The target is a Cellulomonas protein of the polyketide cyclase/dehydrase/lipid transport family. Its binding site is formed mainly by helices and neighbouring loops, and the binder is a 63-residue miniprotein with two helices.

Target sequence: MSVVERRMACSADAVLRVLRDGWLYPTWVVGASRVRAVSDDWPEPGSRISHSVGLWPFTIDDDSVSLAWFPEHGIELQARGWPAGEARVRVSVVADGPGCVVRITEDAVRGPGTWVPRPIRSAALHVRNVESLRRLEWLAARREP

Starting binder sequence: MKFDFSGYSIEDLEHLIDVLEHEITFLERLARESGMDPEWVIRLFKSGLRQARETLAEKRAAQ

Folding the sequences together gives this model.
């Protein structure tokens, strides 16, 4: 399991606005690319984003599925990602004055990722999620009212 | 760090090695693009890669 947290200067609402827009997924989620489709009801439970994973031209087409949407607090999703397996990902957003604290919790649940020794898997997830939160803040800051 | 890959099949080791190689490439690119230095993670992956390759070679020699 990987837990990464970032204090952001942007509002919680700005972050939630990015999370609601499934077409922004490849812009902040490290390893995701080429979103082909987003369910009309993203991020409602059961909705999905169809996207590619990996490095072009060696990419795999995957779906990530929303498991729960909390309009004021974040999202939980089942993602296909590194390394070509399934993970449970939770992104929580907590308002903190004019800013917020955003946390990603990620745990591999099945597939090739479970082959990778836990210390290596945890280190890879940590680095990727630190970068993903940096990108998320960058996108959210540009969407402040 | 020592890893025990003796229970992995040849096919599983080949896939694992591929994954480790790709992640090392990604981390090196990330270091270049972001100014971040994930050196400790890269060293951990290279150690795992070396040990996986050693086990694969042993299993292939035993076929």

All structures and binding outcomes here are computed rather than measured. Each mutant is compared with the template, the best design so far, which is initially the starting binder.

Is binding impaired by Phe3Gln?

Prediction: Yes, severely. In the template, Phe3 lies in the binder's opening loop against target Pro117 and Ile120. The mutant has no reliable bound pose, probably because a polar amide is a poor substitute for a ring on this nonpolar patch.

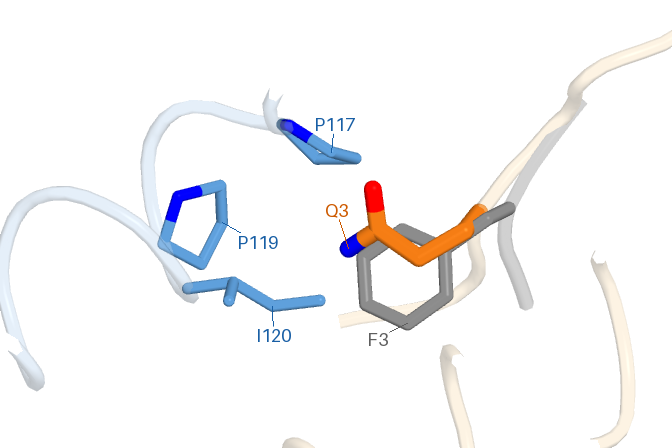
Phe3Gln laid onto the template's pose, with the old side chain gray, the new one orange, and target Pro117, Pro119 and Ile120 blue. Throughout, dashed lines are the polar contacts of just the one model drawn; some don't hold up in repeat predictions, and the text doesn't count them.

Would the Val41Leu mutant be a stronger or a weaker candidate for binding?

Prediction: Weaker, it seems. Val41, on the binder's second helix, rests against target Ala123 and Val127. With leucine, the binder's placement becomes uncertain. Both residues are hydrophobic, so the difficulty may be size or shape.

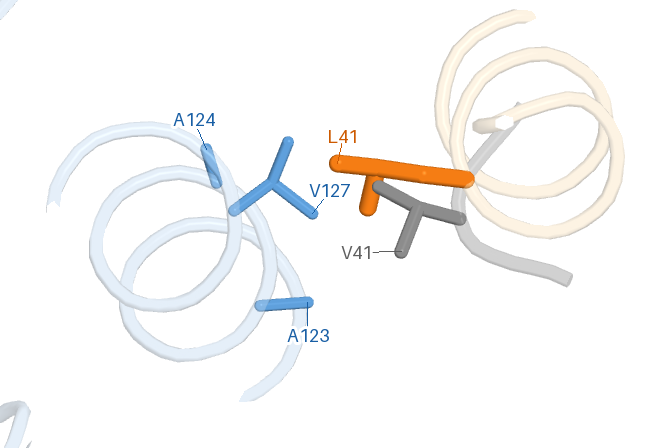
Val41Leu beside target Ala123, Ala124 and Val127.

True or false: compared with the template, Glu23Phe changes binding very little.

Prediction: False; binding deteriorates. Glu23, on the binder's first helix, lies against target Trp82, hydrogen-bonds to it and forms a salt bridge with target Arg128. Phenylalanine can supply neither polar interaction, which may be why no convincing complex emerges.

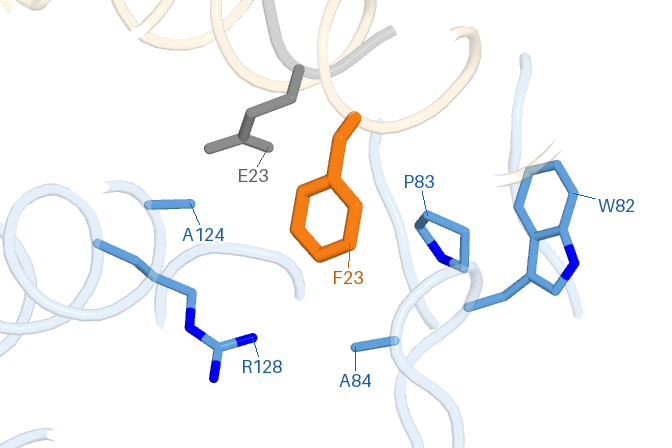
Glu23Phe near target Trp82, Ala124 and Arg128.

How's binding affected by Glu23Asp?

Prediction: Negatively. Aspartate keeps the charge but is one carbon shorter, and the mutant cannot be placed with confidence. Glutamate's length presumably helps it reach both Trp82 and Arg128 on the target.

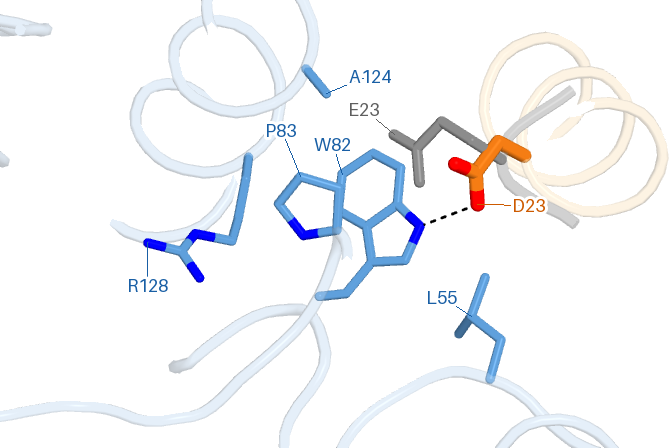
Glu23Asp near target Trp82, Pro83 and Arg128.

What happens to affinity when Phe3Arg is introduced?

Prediction: Affinity falls sharply. A flexible, charged side chain replaces the ring that covers target Pro117 and Ile120, leaving no dependable pose. As with glutamine, the likely cost is hydrophobic packing.

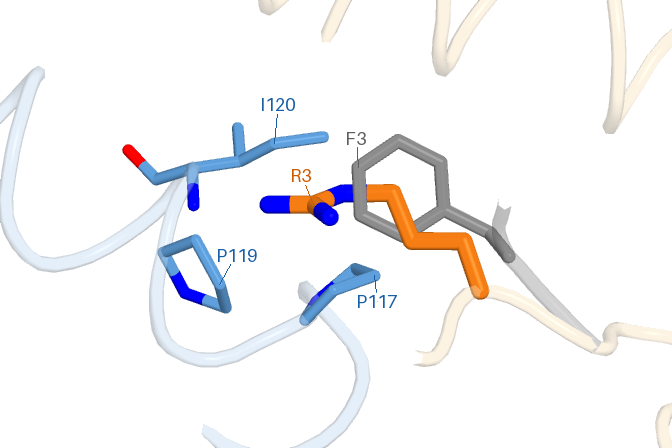
Phe3Arg laid onto the template's pose, by target Pro117, Pro119 and Ile120.

Does Leu30Asn make this a better or a worse binder?

Prediction: A worse binder. Leu30, on the binder's first helix, leans on target Glu131, and the mutant's bound position is unclear. Although glutamate is charged, its carbon stem may suit leucine better than a small amide.

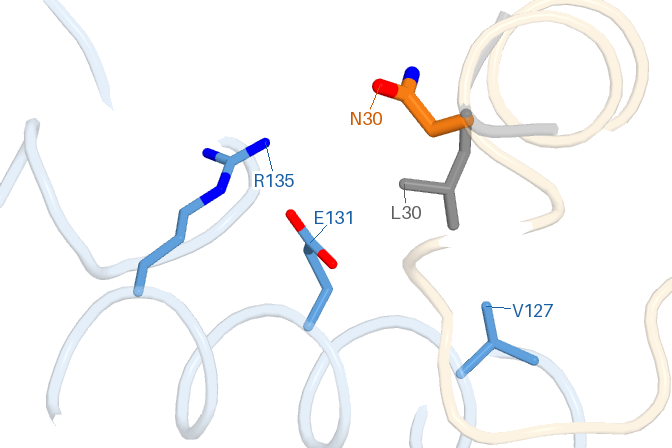
Leu30Asn laid onto the template's pose, by target Val127, Glu131 and Arg135.

Is binding impaired by Asp12Lys?

Prediction: Not at all; it's greatly enhanced. Asp12, on the binder's first helix, only grazes target Trp115, whereas lysine lies against it. A long, positive side chain plausibly suits the electron-rich ring. Other contacts shift too: binder Leu20, Phe26 and Leu30 gain target Val116, Gly31 and Val30 respectively, while binder Tyr8, Val19 and Leu27 lose their packing with target Trp115, Trp82 and Val127. This mutant becomes the template.

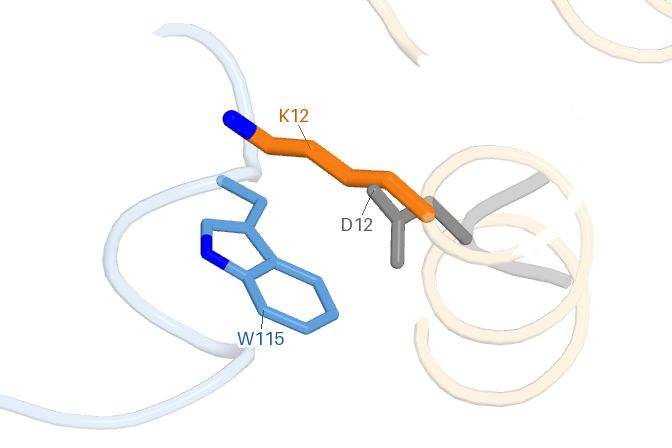
Asp12Lys beside target Trp115.

Would Val19Tyr give a stronger or a weaker candidate?

Prediction: Weaker, it seems. Val19, on the binder's first helix, touches target Pro83. Tyrosine also reaches target Val116, but binder Leu20 loses that same partner and binder Val41 loses target Ala124. The bulky ring may displace useful packing.

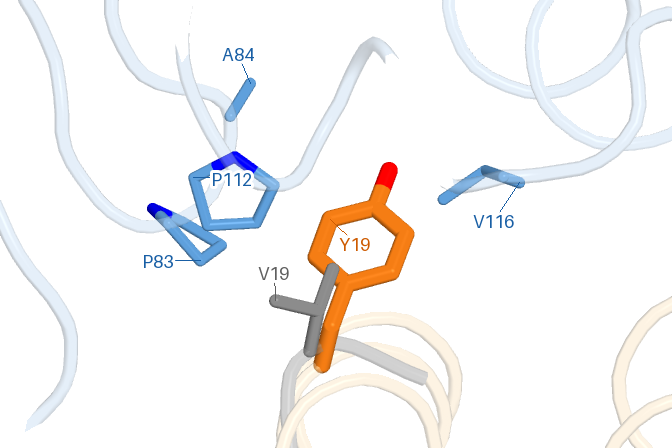
Val19Tyr among target Pro83, Ala84, Pro112 and Val116.

True or false: Leu44Phe makes little difference to binding.

Prediction: False; binding deteriorates. Leu44, on the binder's second helix, meets target Ile120. Phenylalanine keeps that contact and adds target Pro119, so the contacts do not explain the decline.

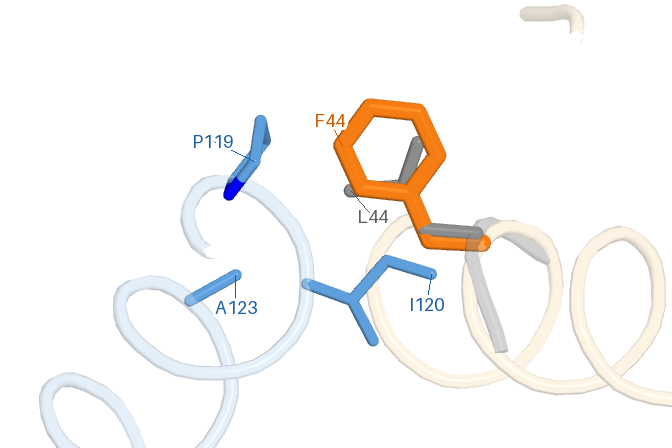
Leu44Phe beside target Pro119, Ile120 and Ala123.

How's binding affected by Val19Met?

Prediction: It isn't, really. Methionine retains target Pro83 and adds Pro112, while binder His22 gains target Phe58. Binder Leu20 and Val41 lose the same contacts as with tyrosine, so gains and losses may cancel. The template keeps valine.

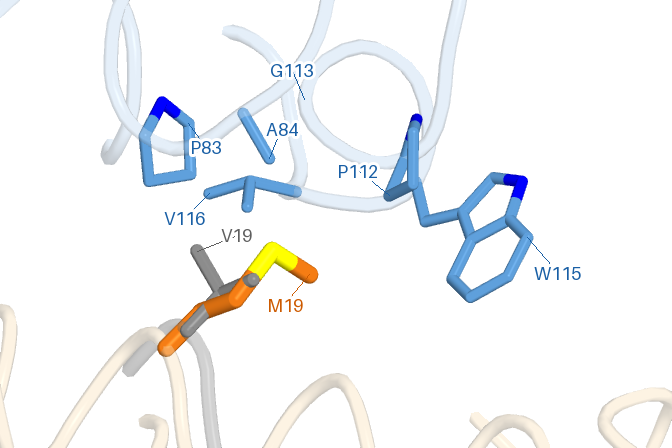
Val19Met among target Pro83, Pro112 and Val116.

What happens to affinity with Met36Asn?

Prediction: Affinity falls. From the loop between the binder's helices, Met36 spans target Val127, Val130 and Glu131. Asparagine merely brushes Val130, and contacts along the binder's first helix rearrange. It is probably too short and polar to cover this surface.

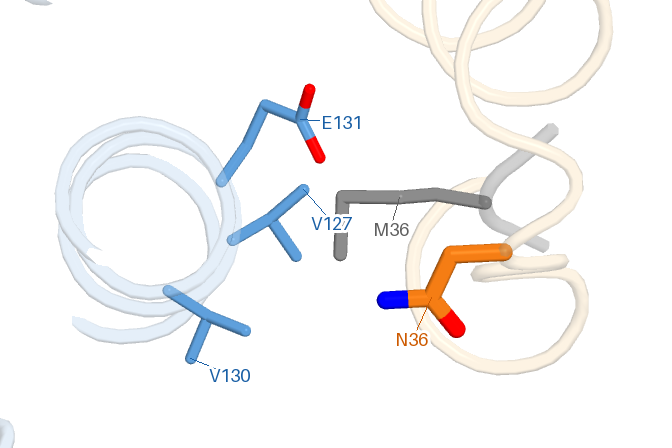
Met36Asn beside target Val127, Val130 and Glu131.

Could you assess whether Leu30Asp makes a better or a worse binder?

Prediction: A worse binder. In the current template, binder Leu30 touches target Val30, but aspartate finds no lasting partner. Binder Arg29, Ser34 and Pro38 also lose contacts, although binder Tyr8 regains packing with target Trp115. A short acid seems to loosen the region around it.

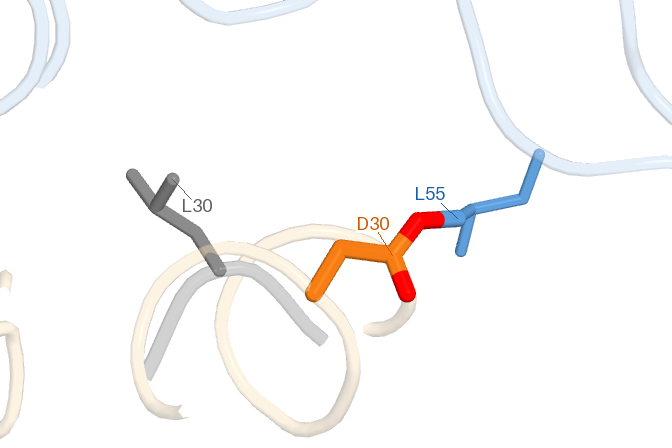
Leu30Asp with target Leu55, the template laid onto the mutant's pose.

Is binding impaired by Asp18Val?

Prediction: Not at all; it's enhanced. Asp18, on the binder's first helix, scarcely reaches target Trp82. Valine settles against both Trp82 and Pro83, and binder Val19 gains target Pro112. These target rings likely prefer a nonpolar neighbour to a carboxylate. The mutation joins Asp12Lys in the template.

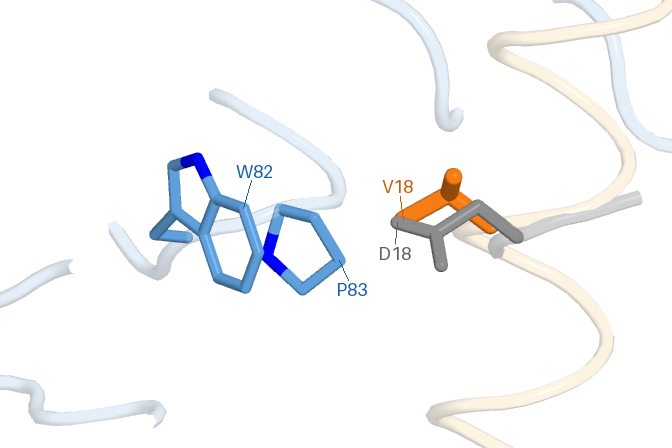
Asp18Val beside target Trp82 and Pro83.

Would the Leu16Lys mutant be a stronger or a weaker candidate?

Prediction: Much weaker, it seems. Leu16, on the binder's first helix, nestles against target Trp115 and Val116. Lysine yields no trustworthy pose, perhaps because it would bury a charge here, even though it is favored beside the same tryptophan at binder position 12.

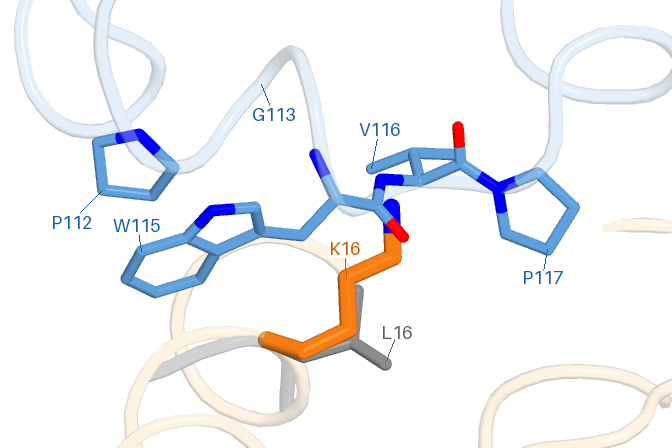
Leu16Lys laid onto the template's pose, by target Trp115, Val116 and Pro117.

True or false: compared with the template, Phe26Gln changes binding very little.

Prediction: False; binding improves. Phe26, on the binder's first helix, presses on target Val30, Gly31 and Arg128, while glutamine only skims the latter two. Binder His15 and Leu30 gain target Pro112 and Val127 respectively, and binder His22 and Pro38 lose target Leu55 and Val127. These exchanges offer no clear explanation. The mutation is carried into the template.

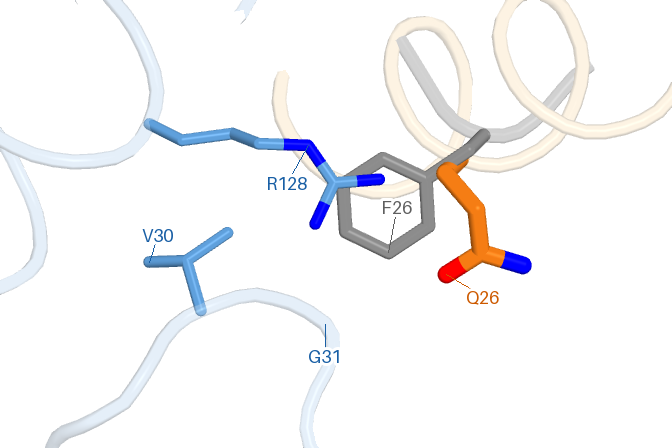
Phe26Gln beside target Val30, Gly31 and Arg128.

How's binding affected by Leu30Glu?

Prediction: Negatively. Binder Leu30 now contacts target Val30, Val127 and Glu131. Glutamate keeps only Val30 of these and adds a salt bridge to target Arg128. Binder Leu27 gains some packing, but His15, Val18 and Glu23 lose some. The new charge pair apparently cannot replace leucine's nonpolar surface.

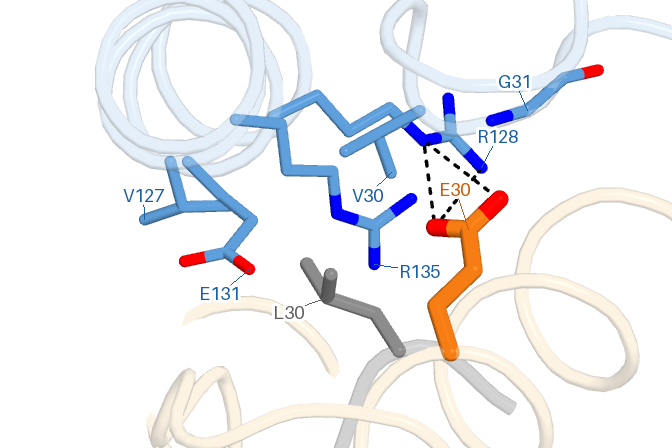
Leu30Glu among target Val30, Val127, Arg128 and Glu131.

What happens to affinity when Leu16Trp is introduced?

Prediction: Affinity falls steeply. Leucine fits against target Trp115 and Val116, whereas the mutant has no well-defined bound arrangement. Tryptophan is largely hydrophobic, but probably too big for the space.

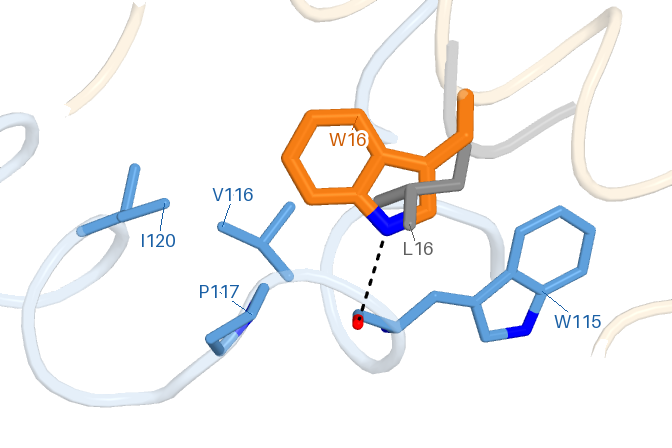
Leu16Trp near target Trp115, Val116, Pro117 and Ile120.

Does Leu16Ile turn the template into a better or a worse binder?

Prediction: A worse binder. Isoleucine holds on to target Trp115 but loses Val116. Binder Phe45 also loses target Val116, and binder Val41 loses target Val127. Branching closer to the backbone seems enough to disturb the fit.

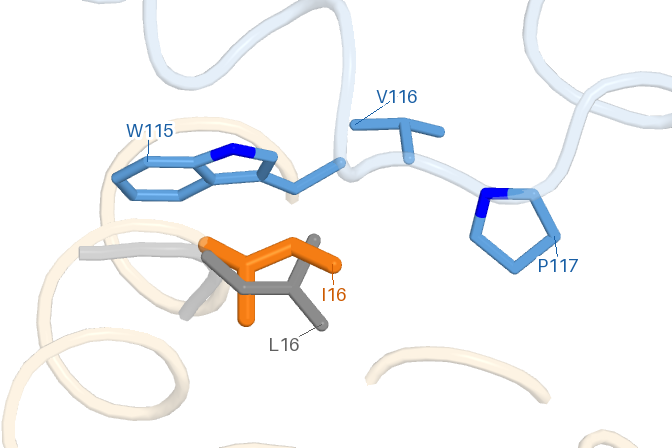
Leu16Ile beside target Trp115, Val116 and Pro117.

Is binding impaired by Glu23Asp in the current template?

Prediction: Yes, severely. Binder Glu23 touches target Ala124 and forms a salt bridge with target Arg128. Aspartate trades both for a hydrogen bond to target Trp82. Binder Gln26 and Leu27 also move onto that ring, while binder Val18 loses target Trp82 and Pro83, and binder His15 loses target Pro112. The shorter acid appears to shift how the helix sits.

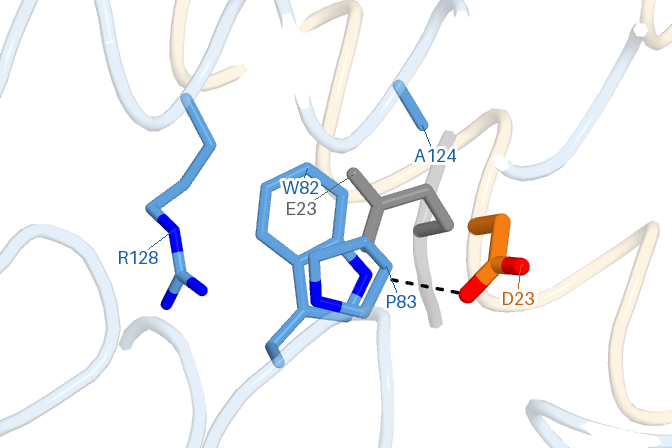
Glu23Asp among target Trp82, Pro83, Ala124 and Arg128.

The best design overall is Asp12Lys+Asp18Val+Phe26Gln. It is predicted to bind far better than the starting binder, and its interface is modelled with confidence.

Final binder sequence: MKFDFSGYSIEKLEHLIVVLEHEITQLERLARESGMDPEWVIRLFKSGLRQARETLAEKRAAQ

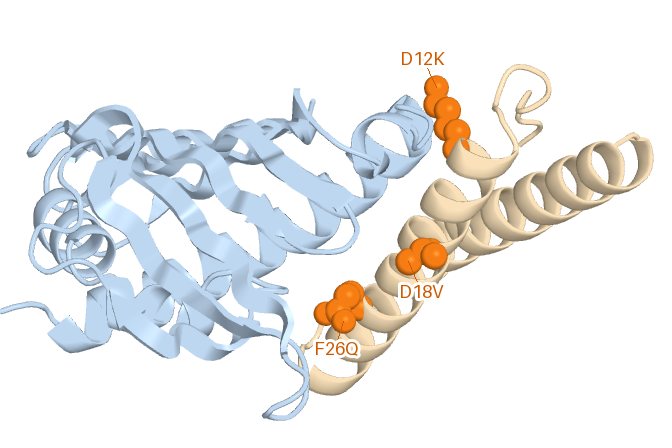
The final complex, with the target pale blue, the binder pale orange and the side chains of Asp12Lys+Asp18Val+Phe26Gln as orange spheres.

What does this target want from a binder?

The predictions favor closely fitted hydrophobic side chains: binder Phe3 on target Pro117 and Ile120, binder Leu16 on target Trp115 and Val116, and binder Leu30, Met36, Val41 and Leu44 along the target's helical face from Ile120 to Glu131. Binder position 23 does best with glutamate, long enough to pair with target Arg128. Also favored are lysine at 12 against target Trp115, valine at 18 against target Trp82 and Pro83, and, for less clear reasons, glutamine at 26. Binder position 19 accepts valine or methionine.

The predictions disfavor polar or charged replacements at binder positions 3, 16, 30 and 36, a shorter acid or an aromatic ring at 23, and altered branching at 16. They also disfavor the larger tryptophan at 16, tyrosine at 19, leucine at 41 and phenylalanine at 44, suggesting that fit matters more here than added bulk.